Researcher: What kind of surface on the target does this binder cover?

Modeller: A mostly helical one, with a few loop residues at its edge. It mixes many acidic side chains with glutamines and scattered greasy patches, so a binder can use positive charge, hydrogen bonds and nonpolar packing. The target is a DUF3347 domain-containing protein from Acinetobacter, and the binder is a nanobody. Both the complexes and the verdicts on binding discussed here come from computer models, not from experiments.

Researcher: These are the two starting chains, each numbered sequentially from its first residue, so antibody numbering schemes don't apply.
Target: MKKLICVLALGLCSVSSFAAESALKAHSQQELEQKLEQSTQKHDAEMQAFLNSIDPKATQFTSQQSQHFCKITQGLINDMYAVLDQNRELLVEEDRKVTKQEFITQAVYEAPDYQSLQKMGVNCKLK
Starting binder: QVQLQESGGGLVQAGDSLRLSCAASGRTIIIQAMGWFRQAPGKEREFVAGIKWSDDSTHYADFVKGRFTISRDNVKNTVYLQMNSLKPEDTAVYYCAAGQRGSISTNPEEYAYWGQGTQVTVSS

The predicted pose of the binder on its target:
Amino acid sequence: MKKLICVLALGLCSVSSFAAESALKAHSQQELEQKLEQSTQKHDAEMQAFLNSIDPKATQFTSQQSQHFCKITQGLINDMYAVLDQNRELLVEEDRKVTKQEFITQAVYEAPDYQSLQKMGVNCKLK
Amino acid sequence: QVQLQESGGGLVQAGDSLRLSCAASGRTIIIQAMGWFRQAPGKEREFVAGIKWSDDSTHYADFVKGRFTISRDNVKNTVYLQMNSLKPEDTAVYYCAAGQRGSISTNPEEYAYWGQGTQVTVSS
């Protein structure tokens, strides 16, 4: 009854503004880490399906395969950065001012796995 | 940009306990799982234990069931491996690994960051 009354109570819909902010906001370090993992899990099935579709003997990605990898990666980065940006007070001091481009560089471009993928023809222009 | 440093290895006798530590530094926000692997001379690196960052859930290789415990100190960004009832076959270099995915994997190729390793030697 109270939830239905809150919806019907018109001006109390200011609660919905609060609910939208709460979707990304974490109230503890553990909650922040859970939200980051949820972002990874959201894209994980698509990335695994994509990787399973590639010939295991292939030495190069096609241009289309590279673009597909980069699209999935961009979606993951967007979701993770949105969580980080909403929760900067929970980050260690050196990370509180992290820009999206710095995050992309460290999470993707500098990762050893990505450097191996570049040798196979992956060239992501993440934004 | 993530750096891992193991410590706590050494020479002990069978039946002894030992605690390994792995301190993570740098841009650790990208870490979603950490684990321990070991490698004996002439053998492949094998999974020992892993922990998820998000909920501290754990997974252990069958051979360590009941003897080893992985845990985490979220204040110090440090992961521990408590090793009890050590056996001579536990002799190996123990490596800490960190991954950017939230699942614990037994496959070393799923981990992007590695420490230099710490030697554990168990004499009879």
Where does the starting binder make contact?

Modeller: In CDR1, R27 pairs with the target's D95, I29 and I30 supply nonpolar contact, and Q32 hydrogen-bonds to T40 and to the backbone of L36. In CDR2, K52 forms a salt bridge with E37, W53 lies against E33, and S54 hydrogen-bonds to E37. Framework R72 also pairs with E33. In CDR3, Q100 reaches A107 and R101 pairs with D44.

Researcher: Begin with CDR3. The side chain of Q100 hydrogen-bonds to the backbone of the target's A107. Does Q100→F sacrifice predicted binding strength?

Modeller: Yes, the model expects strength to be sacrificed, by a clear margin, so the starting design remains the incumbent. F100 has no reliably placed contacts. A likely reason is that phenylalanine's side chain cannot replace glutamine's hydrogen bond.

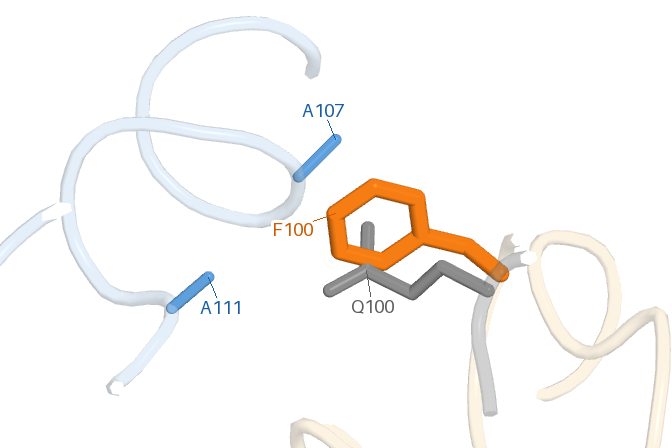
Q100→F near the target's A107 and A111, with the old side chain in gray, the new one in orange and the target's residues in blue. Throughout, dashed lines are the polar contacts of just the one model drawn; some don't hold up in repeat predictions, and the text doesn't count them.

Researcher: Next is a paired replacement, Q32→T/G102→A. Q32, in CDR1, hydrogen-bonds to the target's T40 and to the backbone of L36. G102, in CDR3, only grazes E37. Tighter, looser or same?

Modeller: Looser, by prediction, and plainly so. The incumbent is unchanged. Neither new residue settles into a dependable position. Threonine is shorter than glutamine and lacks its amide, which may cost the CDR1 hydrogen bonds, but the trial does not separate the two replacements.

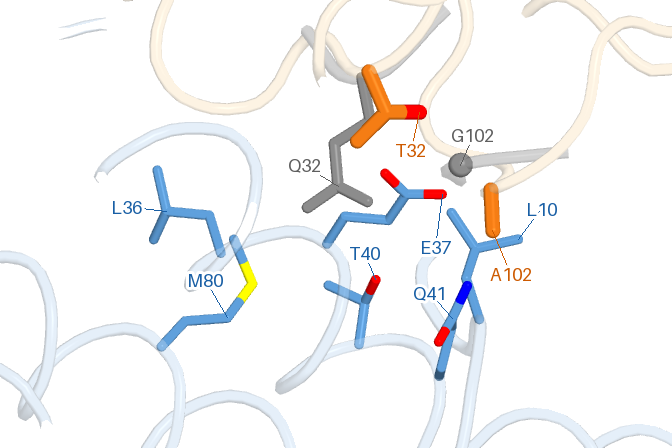
Q32→T/G102→A, drawn with the target's L36, E37, T40 and Q41 among the nearby residues.

Researcher: Now CDR2, with K52→R/W53→I. K52 forms a salt bridge with the target's E37, and W53 lies against E33. How would the pair fare against the incumbent?

Modeller: Likely much better, according to the predictions, so the design with R52 and I53 becomes the incumbent. R52 keeps the salt bridge with E37 and also lies against it. I53 still contacts E33, and the binder's unchanged Q32 now touches E37 too. Arginine's larger charged group may suit E37 well, though credit cannot be divided between the two replacements.

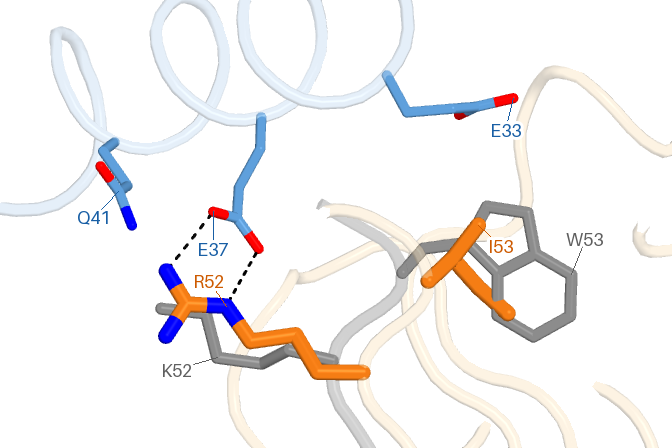
K52→R/W53→I beside the target's E33, E37 and Q41.

Researcher: Staying in CDR2, I53 now rests against the target's E33, while D55 just reaches Q30. Does I53→Q/D55→N sacrifice predicted strength?

Modeller: Yes, a large loss of strength is predicted, and the incumbent keeps I53 and D55. The model cannot place Q53 or N55 with confidence. Exchanging isoleucine's nonpolar surface for a polar amide may weaken the packing, but D55 changes as well, so the cause stays open.

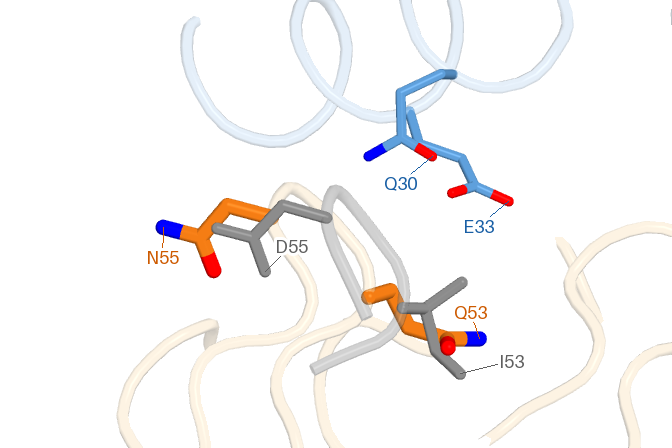
I53→Q/D55→N, with the target's Q30 and E33.

Researcher: What about R52→K/Q100→H? R52 lies against the target's E37 and forms a salt bridge with it, and the side chain of Q100 hydrogen-bonds to the backbone of A107. Tighter, looser or same?

Modeller: Much looser, the model predicts, so R52 and Q100 stay. Contacts for K52 and H100 are too uncertain to read. Lysine keeps the positive charge and histidine can still hydrogen-bond, so simple chemistry does not account for so large a drop, nor does the trial say which replacement matters more.

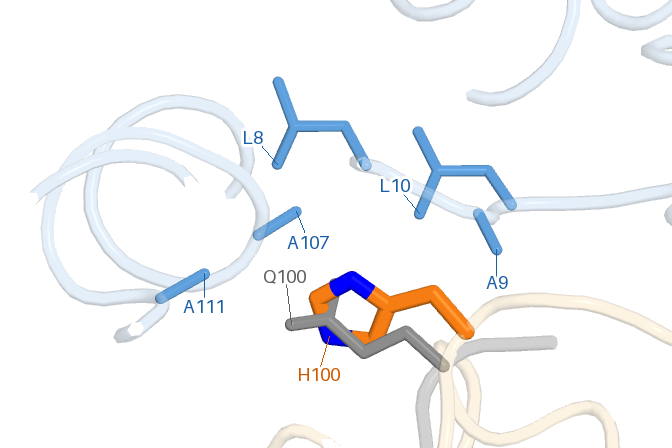
Q100→H, from the trial that also carries R52→K, near the target's A107 and A111.

Researcher: S54 seems busy. Its backbone hydrogen-bonds to the target's Q30, its side chain hydrogen-bonds to E37, and it touches Q34 and E37. D55 still only brushes Q30. How would S54→H/D55→N fare?

Modeller: Likely far worse than the incumbent, which therefore carries on unaltered. No trustworthy arrangement emerges for H54 or N55. Histidine is much bulkier than serine and may not fit the same close contacts, though D55→N could contribute.

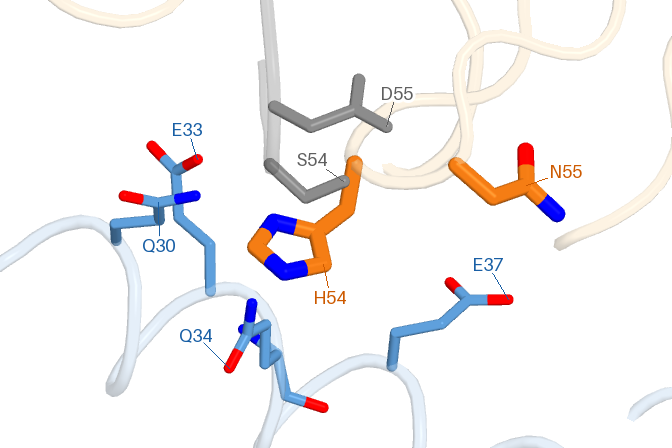
S54→H/D55→N, with the target's Q30, E33, Q34 and E37.

Researcher: Consider I30→Q/S54→R, across two loops. In CDR1, I30 rests against the target's A107. In CDR2, S54 has the same contacts with Q30, Q34 and E37 as before. Is predicted strength sacrificed?

Modeller: Yes, heavily, by the model's reckoning, and neither replacement is adopted. Q30 and R54 on the binder both lack a dependable placement. Glutamine gives up nonpolar surface facing A107, while arginine puts a large side chain where serine was small. Either could hurt, and the pair leaves them entangled.

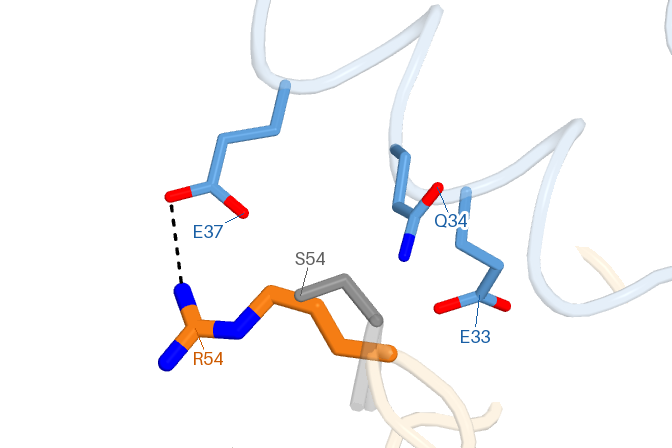
S54→R, from the trial that also carries I30→Q, beside the target's E33, Q34 and E37.

Researcher: Back to CDR1 for R27→Y/S103→P. R27 forms a salt bridge with the target's D95, hydrogen-bonds to Q106, and lies against D95, V98 and Q106. S103, in CDR3, has no steady contact. Tighter, looser or same?

Modeller: Tighter, by prediction, and clearly so. Y27 and P103 join the incumbent. Y27 gives up the salt bridge but lies against D95, V98, F103 and Q106, while P103 just touches Q41. The binder's Q1 also gains hydrogen bonds, from its backbone to Q106 and from its side chain to the backbone of E110. Tyrosine's aromatic ring may suit this partly greasy patch, but the share owed to P103 is unknown.

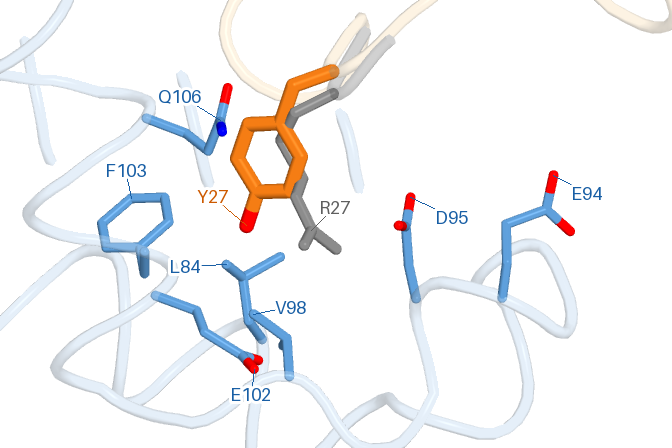
R27→Y, from the trial that also carries S103→P, around the target's D95, V98, F103 and Q106.

Researcher: With those in place, R52 still forms its salt bridge with the target's E37. The backbone of S54 now hydrogen-bonds to Q34, while its side chain keeps the hydrogen bond to E37. How would R52→H/S54→D fare?

Modeller: Likely far worse than the incumbent, so both residues are retained. The new contacts at H52 and D54 cannot be resolved. A negative aspartate close to the target's acidic E37 is probably unfavorable, and histidine is a weaker positive partner than arginine. The two effects are not separated.

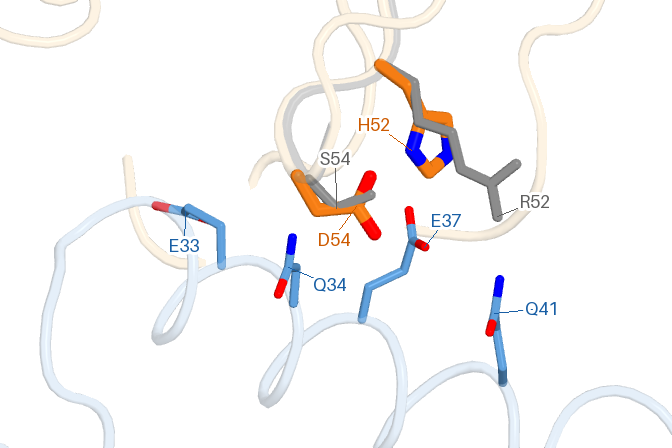
R52→H/S54→D laid onto the earlier design's pose, with the target's E33, Q34, E37 and Q41.

Researcher: Now R52→L/Y113→I. R52 has its salt bridge with the target's E37, and Y113, in CDR3, lies against P112. Does predicted strength suffer?

Modeller: Yes, a large sacrifice is predicted, and the incumbent holds. Neither L52 nor I113 has a clear position. Leucine has no charge to pair with E37, and isoleucine lacks tyrosine's aromatic ring. This trial cannot say which loss counts more.

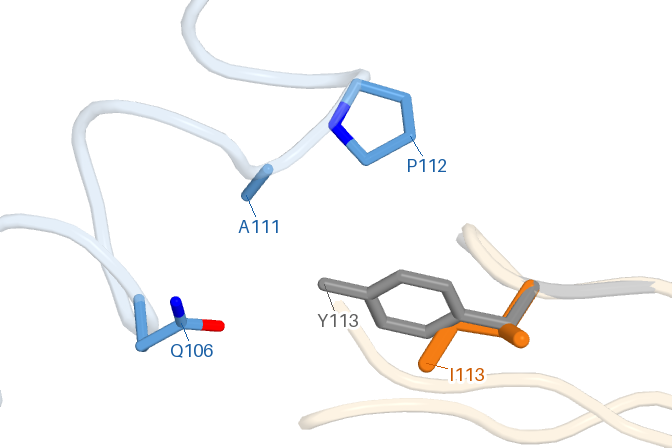
Y113→I, from the trial that also carries R52→L, laid onto the earlier design's pose near the target's Q106, A111 and P112.

Researcher: Then take Y113 alone, still resting against the target's P112. Is Y113→L tighter, looser or the same?

Modeller: Much looser, on the model's prediction, so Y113 remains. L113 has no well-defined contacts. Here the loss belongs to a single replacement. Leucine is greasy but not aromatic, which suggests that nonpolar character alone is not enough beside P112.

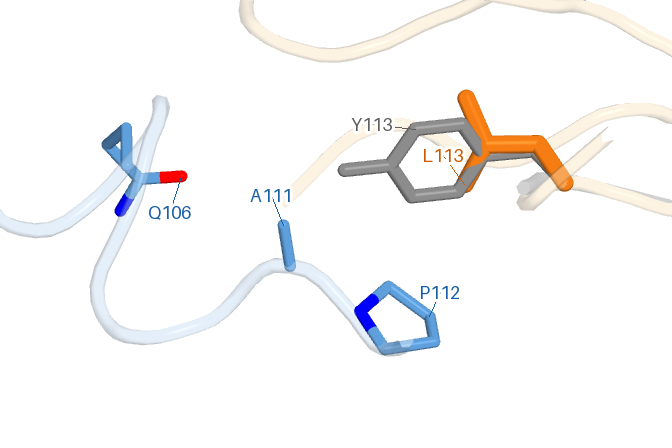
Y113→L laid onto the earlier design's pose, with the target's Q106, A111 and P112.

Researcher: And R101→G/Y113→D? In this incumbent, R101 sits at the edge of the target's T40 and D44, and Y113 lies against P112. How would the pair compare?

Modeller: Likely far worse than the incumbent, which is kept. G101 and D113 on the binder have no firm placement. Aspartate removes the aromatic ring, in keeping with the loss from Y113→L. Glycine removes a positive charge near D44, but its own effect is not isolated.

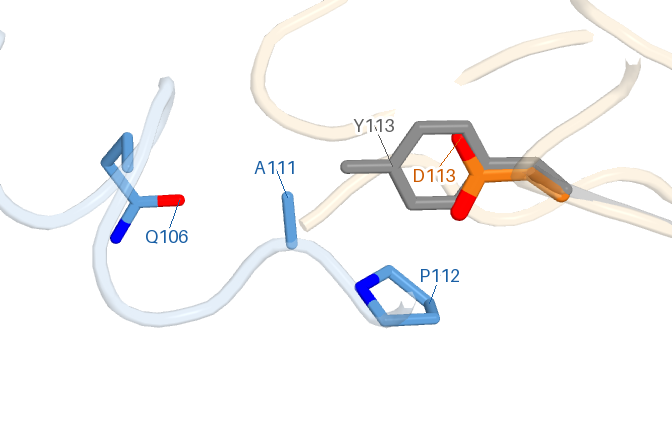
Y113→D, from the trial that also carries R101→G, laid onto the earlier design's pose by the target's Q106, A111 and P112.

Researcher: Return to Q100, whose side chain still hydrogen-bonds to the backbone of the target's A107. Does Q100→R sacrifice predicted strength?

Modeller: No, strength is predicted to improve, clearly though not dramatically, and R100 enters the incumbent. It keeps the hydrogen bond to the backbone of A107 and adds a salt bridge with the target's D113. That added pairing of opposite charges is the likely reason, and this replacement stands alone.

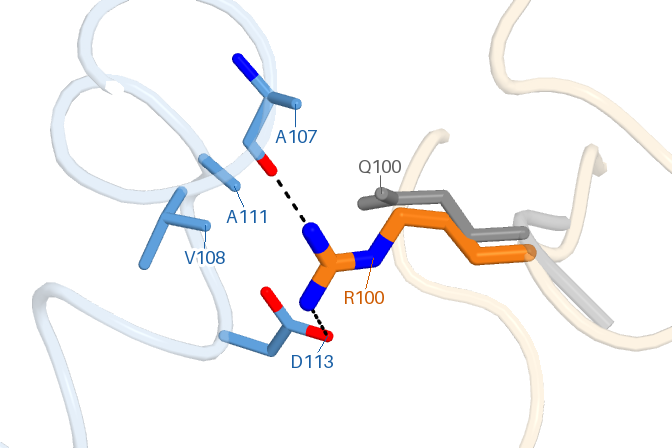
Q100→R, with the target's A107, V108, A111 and D113.

Researcher: S54 can also be tested alone. Its backbone now hydrogen-bonds to the target's Q30 and Q34, its side chain hydrogen-bonds to E37, and it touches Q34 and E37. Is S54→P tighter, looser or the same?

Modeller: Much looser, as predicted, so S54 stays. P54 is placed clearly. Its backbone still hydrogen-bonds to Q30, and it touches E33, Q34 and E37, while the binder's R72 gains a salt bridge with E33. But the hydrogen bonds to Q34 and E37 are gone. Proline has no hydroxyl to replace serine's, a probable part of the cost.

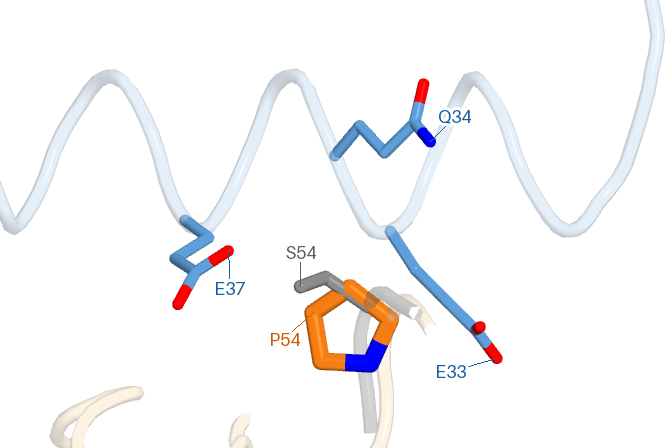
S54→P beside the target's E33, Q34 and E37.

Researcher: Consider I29→R/Y113→V. I29, in CDR1, lies against the target's L36 and L91, and Y113 against P112. How would this pair fare?

Modeller: Likely far worse than the incumbent, so neither is taken up. R29 and V113 both lack a confident position. A charged arginine is a poor substitute for isoleucine between two leucines, and valine has no aromatic ring. Both may contribute.

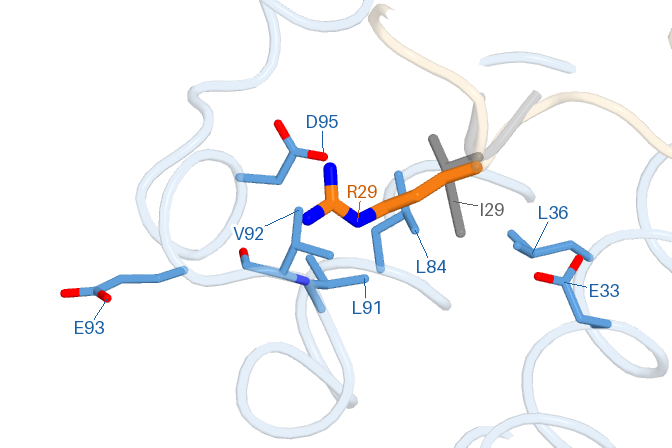
I29→R, from the trial that also carries Y113→V, laid onto the earlier design's pose near the target's L36, L84, L91 and D95.

Researcher: Which design stands as the overall best?

Modeller: The one carrying R27→Y, K52→R, W53→I, Q100→R and S103→P. It is predicted to bind far better than the starting design, and its modelled interface is confident.
Final binder: QVQLQESGGGLVQAGDSLRLSCAASGYTIIIQAMGWFRQAPGKEREFVAGIRISDDSTHYADFVKGRFTISRDNVKNTVYLQMNSLKPEDTAVYYCAAGRRGPISTNPEEYAYWGQGTQVTVSS

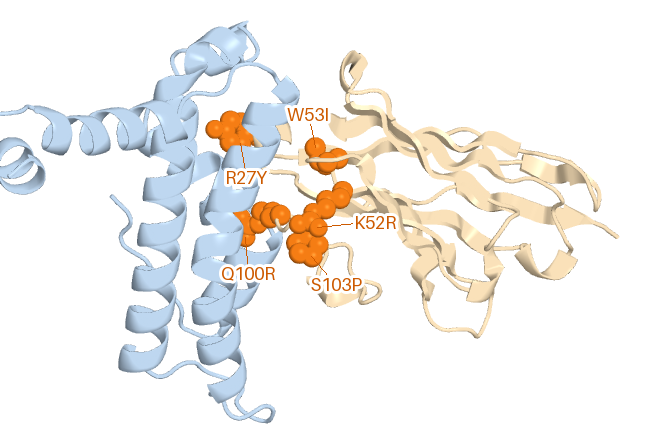
The whole final complex, with the target in pale blue, the binder in pale orange and the side chains that differ from the start as orange spheres.

Researcher: What, then, does this target want from a binder?

Modeller: The predictions favor positive charge matched to particular acids: R52 for E37 and R100 for D113. R100 has the clearer support, because it was tested alone. At 52, lysine, histidine and leucine all appear in losing pairs, so arginine is the safer choice, not a proven necessity. R101 pairs with D44 in the final model, but its separate value is untested.

At 54, the predictions favor a small serine that can hydrogen-bond to E37. Proline fails there alone, and histidine, arginine and aspartate fail in company. At 113, they favor tyrosine's aromatic ring against P112. Leucine fails alone, and isoleucine, valine and aspartate fail in pairs.

In CDR1, they lean toward nonpolar side chains at 29 and 30, tyrosine at 27, and glutamine at 32 for its hydrogen bonds to T40 and L36. Isoleucine at 53 also looks favorable. Each of these rests on paired replacements, so the preference is tentative.

What to avoid is polar or charged groups in the greasy contacts, extra negative charge near E37, and a side chain at 100 that cannot hydrogen-bond to A107. Even that last ability may not suffice, since histidine at 100 belongs to a losing pair. The roles of 55, 102 and 103 remain unresolved.